User: The target is EMB2423 from Streptomyces.

Target sequence: MDATVATLIGTTIGTVGGLAGGLFTAFLQNRQARVQLEVEERRRRDDLRREACNAFANAAHQYRMHWWHLNSKLGKGDADRELFDGSAALWTEVTAAHSRAAIAGPTKVAEAADQLLAQLHAMDSAGTEWFSSVESGFQHSVDVLRDELLAARRAVRVGAFASVVRRELGNDGS

Starting minibinder: MRFSVRAFIYRDASGIDYLIVKVRRNGHEVALEARLYPGDDRSVDDIAREKAEKAIDLLRRRYA

The two are predicted to dock like this:
């Protein structure tokens, strides 16, 4: 066998072996980096889920408190249109936060979010009826509509939603 | 005696639509408002009927 041919074969084998080893090492390093990124992404998603649910609970609480303040005025016969109109912006925040929580959360959280939204909707509907009755000067119906709003407001269970979130998502995202 | 029912829709500066239902009988009138939520599956006609029935009931309870 010619020494030139043997050298060429040996050099070719060594070069191919070195390139294959380097590509395999780079492949393993790339795979390890992707696994680490996947773990970090899951943690970020879980944090975003909890943030969405907390934002919805906070929006629901603020909306209920807004109606509590409006009740005080309505009970005195004061149909404060500016305060009532302010509830529309809060309702927009409630529905936006509900959508994010219902989409992001597991099924039981989405169902609880839908229940809380329905309770807030019933409170808003009863309150809007009471407000319009007072504003229009129909004083003789105020007690019935007031009692309906107070019952609807008491039926709003923000704490029940929060309990479902704690059970399904945990406080620390475990 | 007959109940006169009127309904109309307006949109406020924030873009929220409201349905207003007015029911009148013997010089007495009740107006009930409802916000029209984008996610509400009920038709405007169904909401108007519900509010009209409620306003009629309120008038009957007070002036029956």
């Amino acid at each position: 066998m010619d020494a030139t041919v043997a050298t060429l074969i040996g050099t070719t084998i060594g070069t191919v072996g070195g390139l294959a080893g380097g590509l395999f090492t780079a492949f393993l390093q790339n795979r390890q980096a992707r696994v680490q990124l996947e773990v970090e992404e899951r943690r970020r998603r879980d944090d975003l889920r909890r943030e969405a649910c907390n934002a919805f609970a906070n929006a629901a609480h603020q909306y209920r408190m807004h109606w509590w303040h409006l009740n005080s005025k309505l009970g005195k016969g004061d149909a404060d249109r500016e305060l009532f109109d302010g509830s529309a912006a809060l309702w927009t925040e409630v529905t936006a936060a509900h959508s994010r929580a219902a989409i992001a959360g597991p099924t039981k959280v989405a169902e609880a979010a839908d229940q809380l939204l329905a309770q807030l909707h019933a409170m808003d509907s009863a309150g809007t009826e009471w407000f319009s009755s007072v504003e229009s000067g129909f004083q003789h119906s105020v007690d019935v509509l007031r009692d309906e709003l107070l019952a609807a407001r008491r039926a709003v269970r923000v704490g029940a939603f929060a309990s479902v979130v704690r059970r399904e998502l945990g406080n620390d995202g475990s | 005696m007959r109940f006169s029912v009127r309904a109309f829709i307006y949109r406020d500066a924030s873009g929220i639509d409201y349905l207003i239902v007015k029911v009148r009988r013997n010089g007495h009138e009740v107006a009930l408002e409802a916000r029209l939520y984008p996610g509400d599956d009920r038709s405007v006609d169904d909401i108007a009927r519900e509010k009209a029935e409620k306003a009629i009931d309120l008038l009957r309870r007070r002036y029956a």

Model: All structures and outcomes here are computed predictions, untested by experiment.

User: What does the binder edit R35T do?

Model: The modelled interface deteriorates. On strand 3, Arg35 forms a salt bridge with target Asp124 and hydrogen-bonds to Tyr63, Ser87 and the Phe84 backbone. The variant cannot be placed reliably, probably because threonine lacks both reach and charge. The starting design remains the incumbent, the best so far.

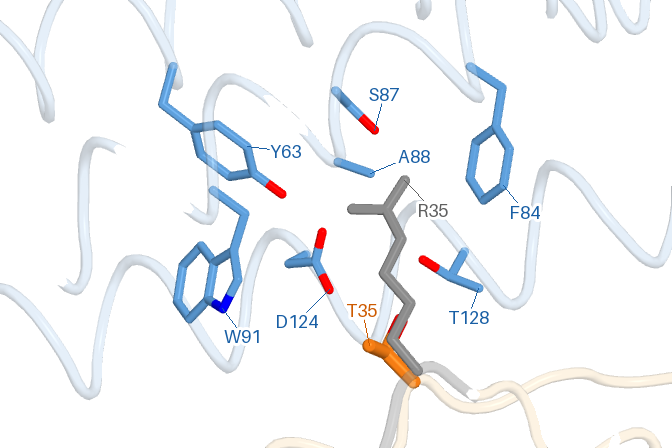
R35T is overlaid on the earlier pose near target Ser87 and Asp124, with the old side chain gray, the new orange and target residues blue. These views use one predicted model apiece and draw its polar contacts as dashes; some don't hold up in repeat predictions, and the text doesn't count them.

User: And E29I/R35M/L58Y?

Model: Again the interface deteriorates, with no dependable placement. Methionine is long but cannot replace the charge pairing with target Asp124. Binder Glu29 and Leu58, both near target Phe138, change too, so the blame may be shared.

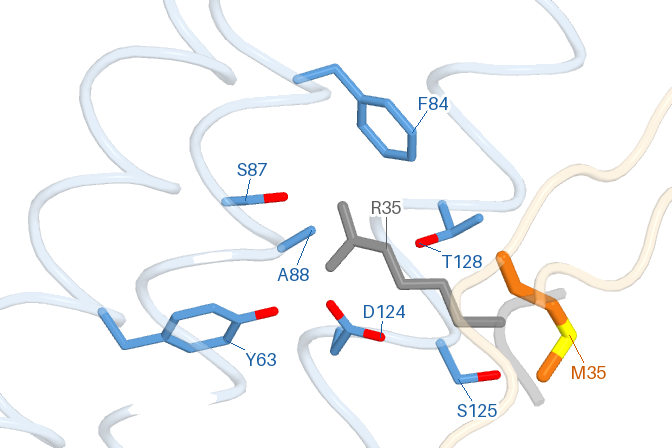
R35M is overlaid on the earlier pose near target Phe84 and Asp124.

User: What about E33G?

Model: The modelled interface improves, making this the incumbent. Glu33 on strand 3 pairs with target Arg81 but sits near the negative Glu135. Glycine keeps the backbone hydrogen bond to target Ser132, while binder Ala31 gains a backbone-to-backbone bond with target Ser133. Removing the side chain may relieve repulsion and let the strand settle closer.

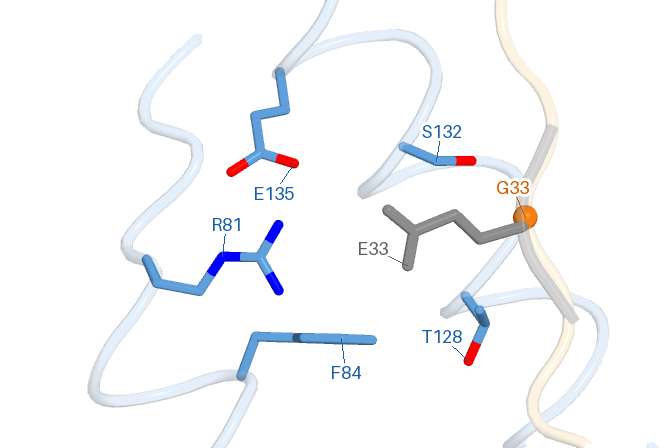
E33G is shown with target Arg81, Ser132 and Glu135.

User: How does S14D/A34Q/Y37N fare?

Model: The interface deteriorates sharply. The binder's loop residue Tyr37 rests against target Trp91 and His121 and hydrogen-bonds to Asp124, whereas the variant has no reliable position. Losing the ring is a plausible cause, though the edits at lightly engaged Ser14 and Ala34 could contribute.

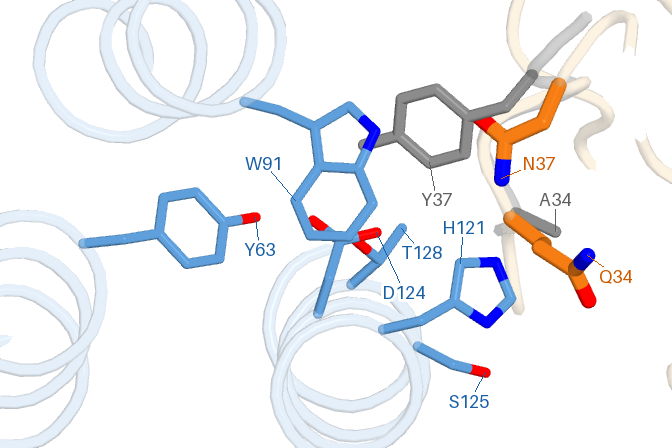
Y37N and A34Q are overlaid on the earlier pose near target Trp91, Asp124 and Thr128.

User: And A31L/R35M/Y37I?

Model: A large deterioration follows, leaving the placement uncertain. Binder Arg35 and Tyr37 both engage target Asp124, and their nonpolar replacements cannot supply those bonds. Leucine might also crowd the backbone pairing with target Ser133.

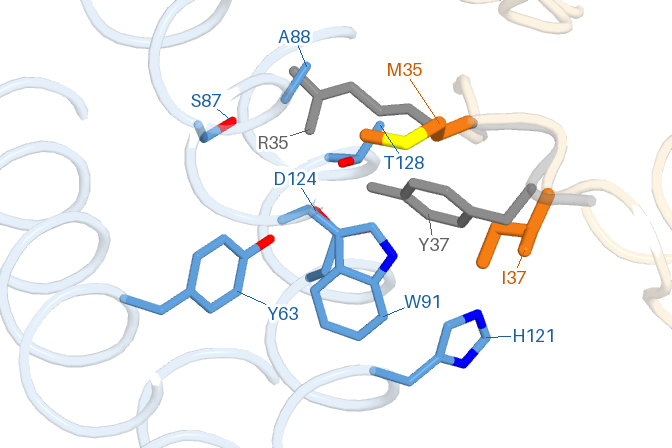
R35M and Y37I are overlaid on the earlier pose near target Trp91 and Asp124.

User: What comes of A7P/D12S/I20V?

Model: This step improves the interface and is carried forward. Serine removes the negative charge of strand 1's Asp12 from beside target Asp85, plausibly easing repulsion. None of the new residues contacts the target steadily, and their effects are not separated.

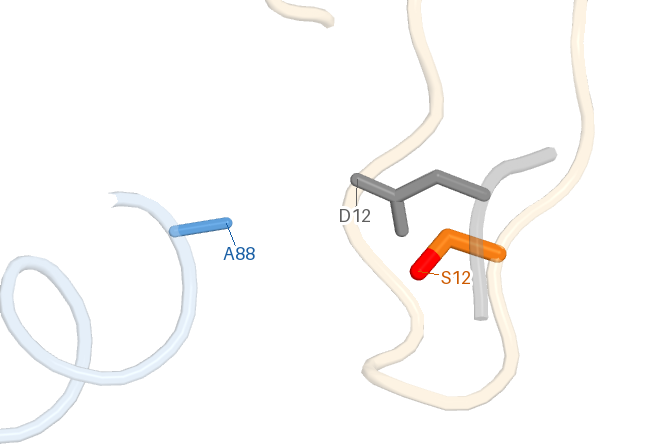
D12S is shown with target Ala88.

User: What about A31E/L32V/L58I?

Model: The interface deteriorates greatly, and no trustworthy arrangement emerges. In the incumbent, Ala31 bonds through its backbone to target Ser132 and Ser133, and Leu32 lies against target Leu145. A bulkier, charged residue followed by a shorter one may unsettle this stretch of strand 3.

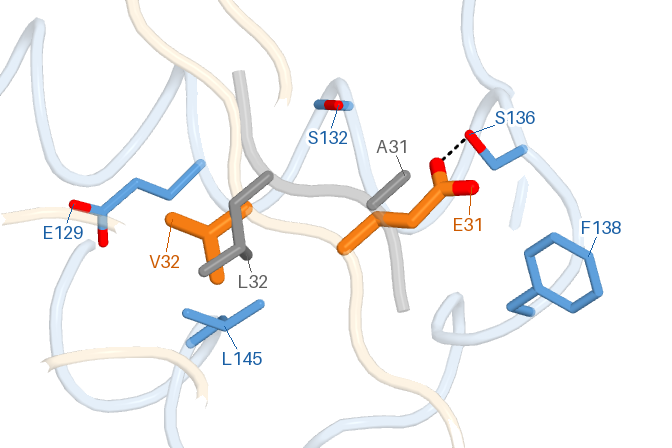
A31E and L32V are shown with target Ser132, Phe138 and Leu145.

User: And K22L/Y37A/Y63K?

Model: Here the interface deteriorates markedly. Ala37 only grazes target Trp91 and loses tyrosine's hydrogen bond to Asp124, while binder Arg35 lets go of target Phe84. Binder positions 22 and 63 have little or no contact before or after, making Y37A the likeliest cause.

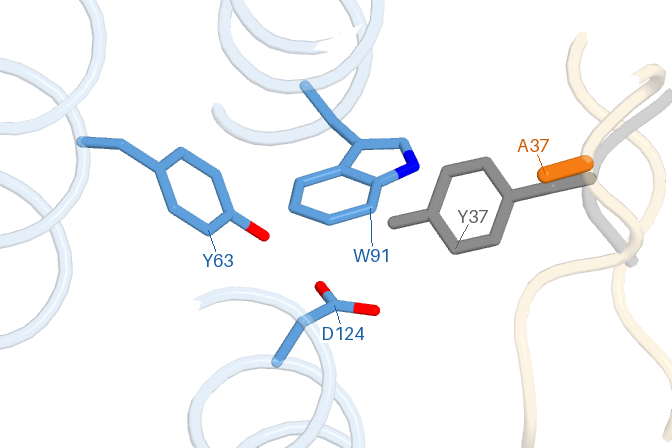
Y37A is shown with target Tyr63, Trp91 and Asp124.

User: What does L32A/R35T/R62H do?

Model: It brings a severe deterioration, with no reliable placement. R35T is already harmful alone. The other edits may add to that by disturbing Leu32's packing against target Leu145 and Arg62's against target His140.

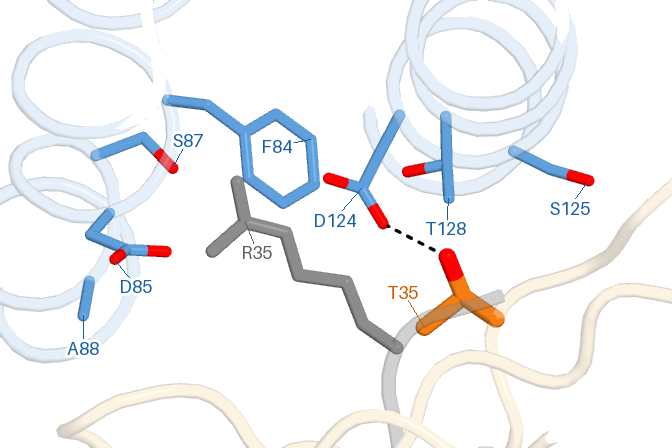
R35T is shown with target Phe84, Ser87 and Asp124.

User: How about Y10R/E29G?

Model: The modelled interface improves, giving a new incumbent. Gly29 gains a backbone hydrogen bond to target Ser141, and binder Arg24 and Ala31 now meet target Phe138. On strand 1, Arg10 lies against target Arg81, which tyrosine only brushes. The added contacts may outweigh that meeting of like charges, but neither edit is tested alone.

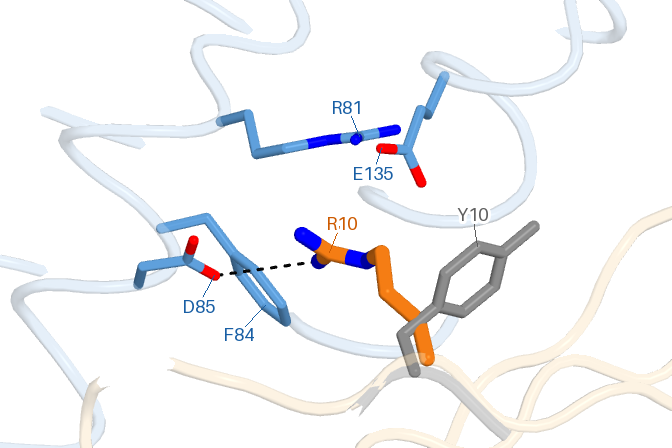
Y10R is shown with target Arg81 and Glu135.

User: And R35Q/Y37S/K51R?

Model: The interface deteriorates badly, and the binder's position becomes uncertain. Although polar, glutamine lacks the charge for target Asp124, and serine lacks a ring for target Trp91. K51R preserves the charge facing target Glu129, so it seems less suspect.

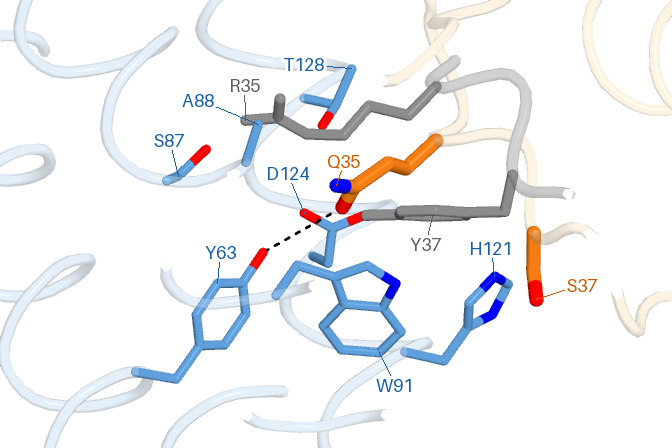
R35Q and Y37S are shown with target Ser87, Trp91 and Asp124.

User: What happens with R10M/Y18K?

Model: The deterioration is large. Like tyrosine, Lys18 on strand 2 touches target Phe84, Thr128 and Ser132, and it even forms a salt bridge with Glu135. However, it brings positive charge near target Arg81, Met10 loses the packing there, and backbone bonds to target Ser133 and Ser141 disappear. A new salt bridge apparently need not repay losses elsewhere.

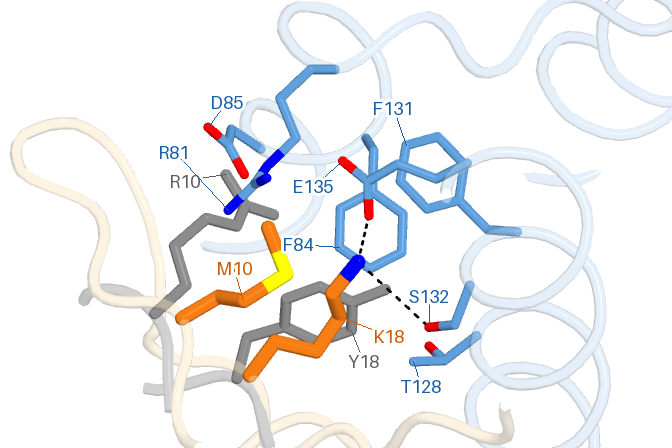
Y18K and R10M are shown with target Arg81, Phe84 and Glu135.

User: And G29R/K54R?

Model: The interface deteriorates steeply. On the helix, Arg54 keeps lysine's salt bridges to target Glu129 and Glu148. Arg29 loses the backbone bond to target Ser141 and meets Phe138, which binder Arg24 leaves. That points toward G29R without isolating it.

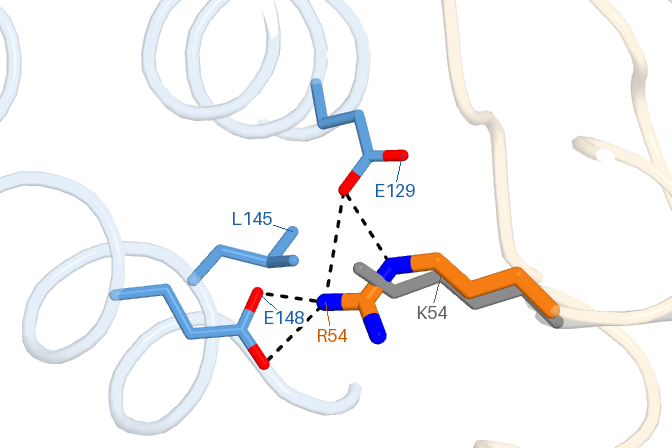
K54R is shown with target Glu129, Leu145 and Glu148.

User: What about S12L/V30I/R35K?

Model: The interface improves, and these edits join the incumbent. Leu12 nestles against target Phe84 and Asp85, where serine makes little contact. Lys35 loses the bond to the target's Phe84 backbone but keeps those to Asp124 and Ser87, suggesting that a long, positive side chain suffices. Ile30 trades packing against target Val142 for glancing contacts. The gain may come from leucine, though no edit is isolated.

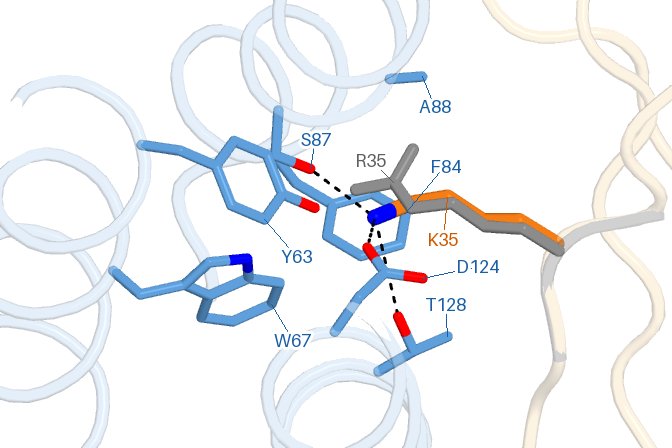
R35K is shown with target Phe84, Ser87 and Asp124.

User: How does V20A/R24H/Y63W fare?

Model: The interface is essentially unchanged, so the incumbent stays. His24 preserves packing against target Phe138, position 20 remains marginal, and position 63 still has no steady contact.

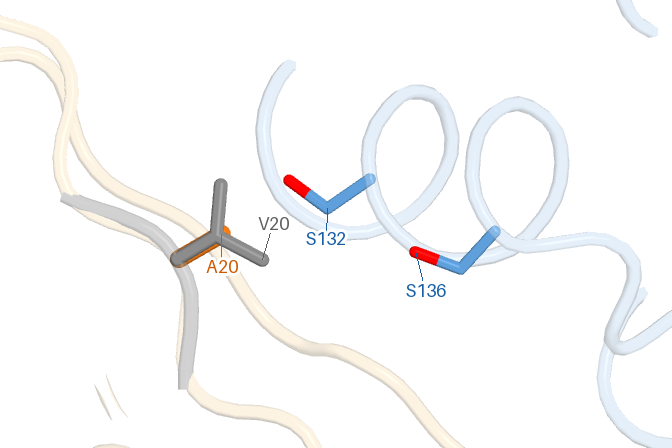
V20A is shown with target Ser132 and Ser136.

User: And Y18F/G29P/R62F?

Model: This step sees the interface deteriorate. Phe18 keeps the ring's packing and adds target Phe131, but loses the hydrogen bonds to Ser132 and Glu135. The missing hydroxyl may be responsible, or proline may strain strand 3. Phe62's new packing against target His140 and Ser141 does not rescue the variant.

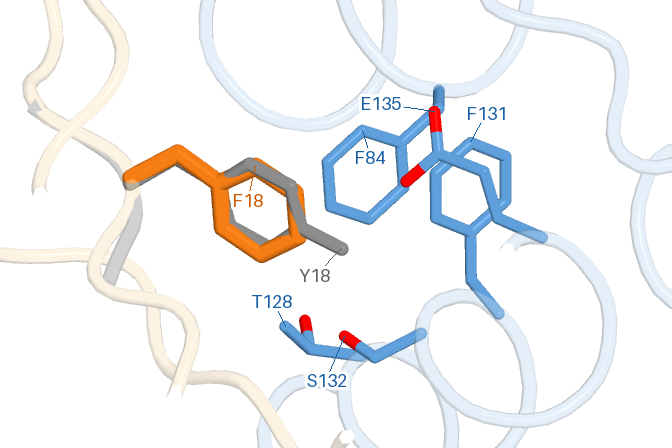
Y18F is shown with target Phe84, Phe131, Ser132 and Glu135.

User: What does I16V do?

Model: The interface holds about level, and the edit is not kept. Either branched side chain on strand 2 reaches target Ala88.

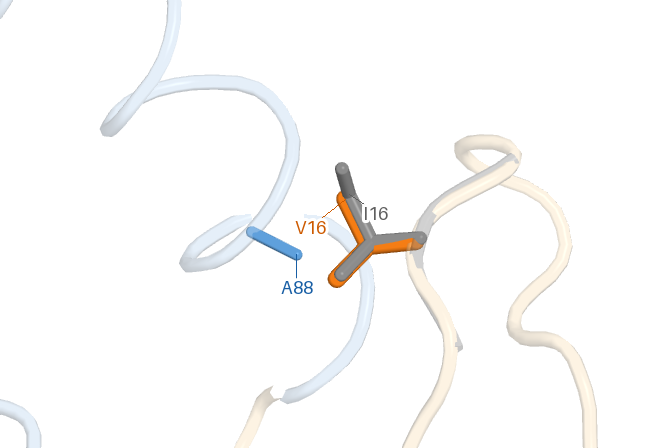
I16V is shown with target Ala88.

User: Which design is best overall?

Model: The incumbent, carrying A7P/Y10R/D12L/I20V/E29G/V30I/E33G/R35K. Its interface is confidently predicted and greatly improved over the start.

Final sequence: MRFSVRPFIRRLASGIDYLVVKVRRNGHGIALGAKLYPGDDRSVDDIAREKAEKAIDLLRRRYA

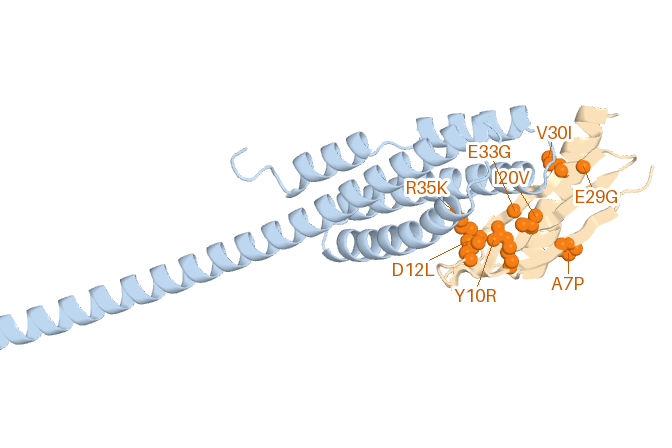
The final complex is shown with the target pale blue, the binder pale orange and side chains that differ from the start as orange spheres.

User: What does this target want from a binder?

Model: The predictions favor lysine or arginine at binder position 35 for target Asp124, and tyrosine at 37 for target Trp91 and Asp124. They also favor tyrosine at 18, offering a ring to target Phe84 and a hydroxyl to Ser132 and Glu135. Small residues at binder positions 29, 31 and 33 appear to suit the surface around target Ser132, Ser133 and Phe138. Binder Leu12 and Leu32 supply nonpolar packing, while Lys51 and Lys54 complement the target's acidic Glu129 and Glu148 patch.

The predictions argue against neutral residues at binder position 35, losing either tyrosine, enlarging those small residues, and placing acids beside target Asp85 or Glu135. Most of these preferences are inferred from combined edits, with single-edit support strongest at positions 33 and 35.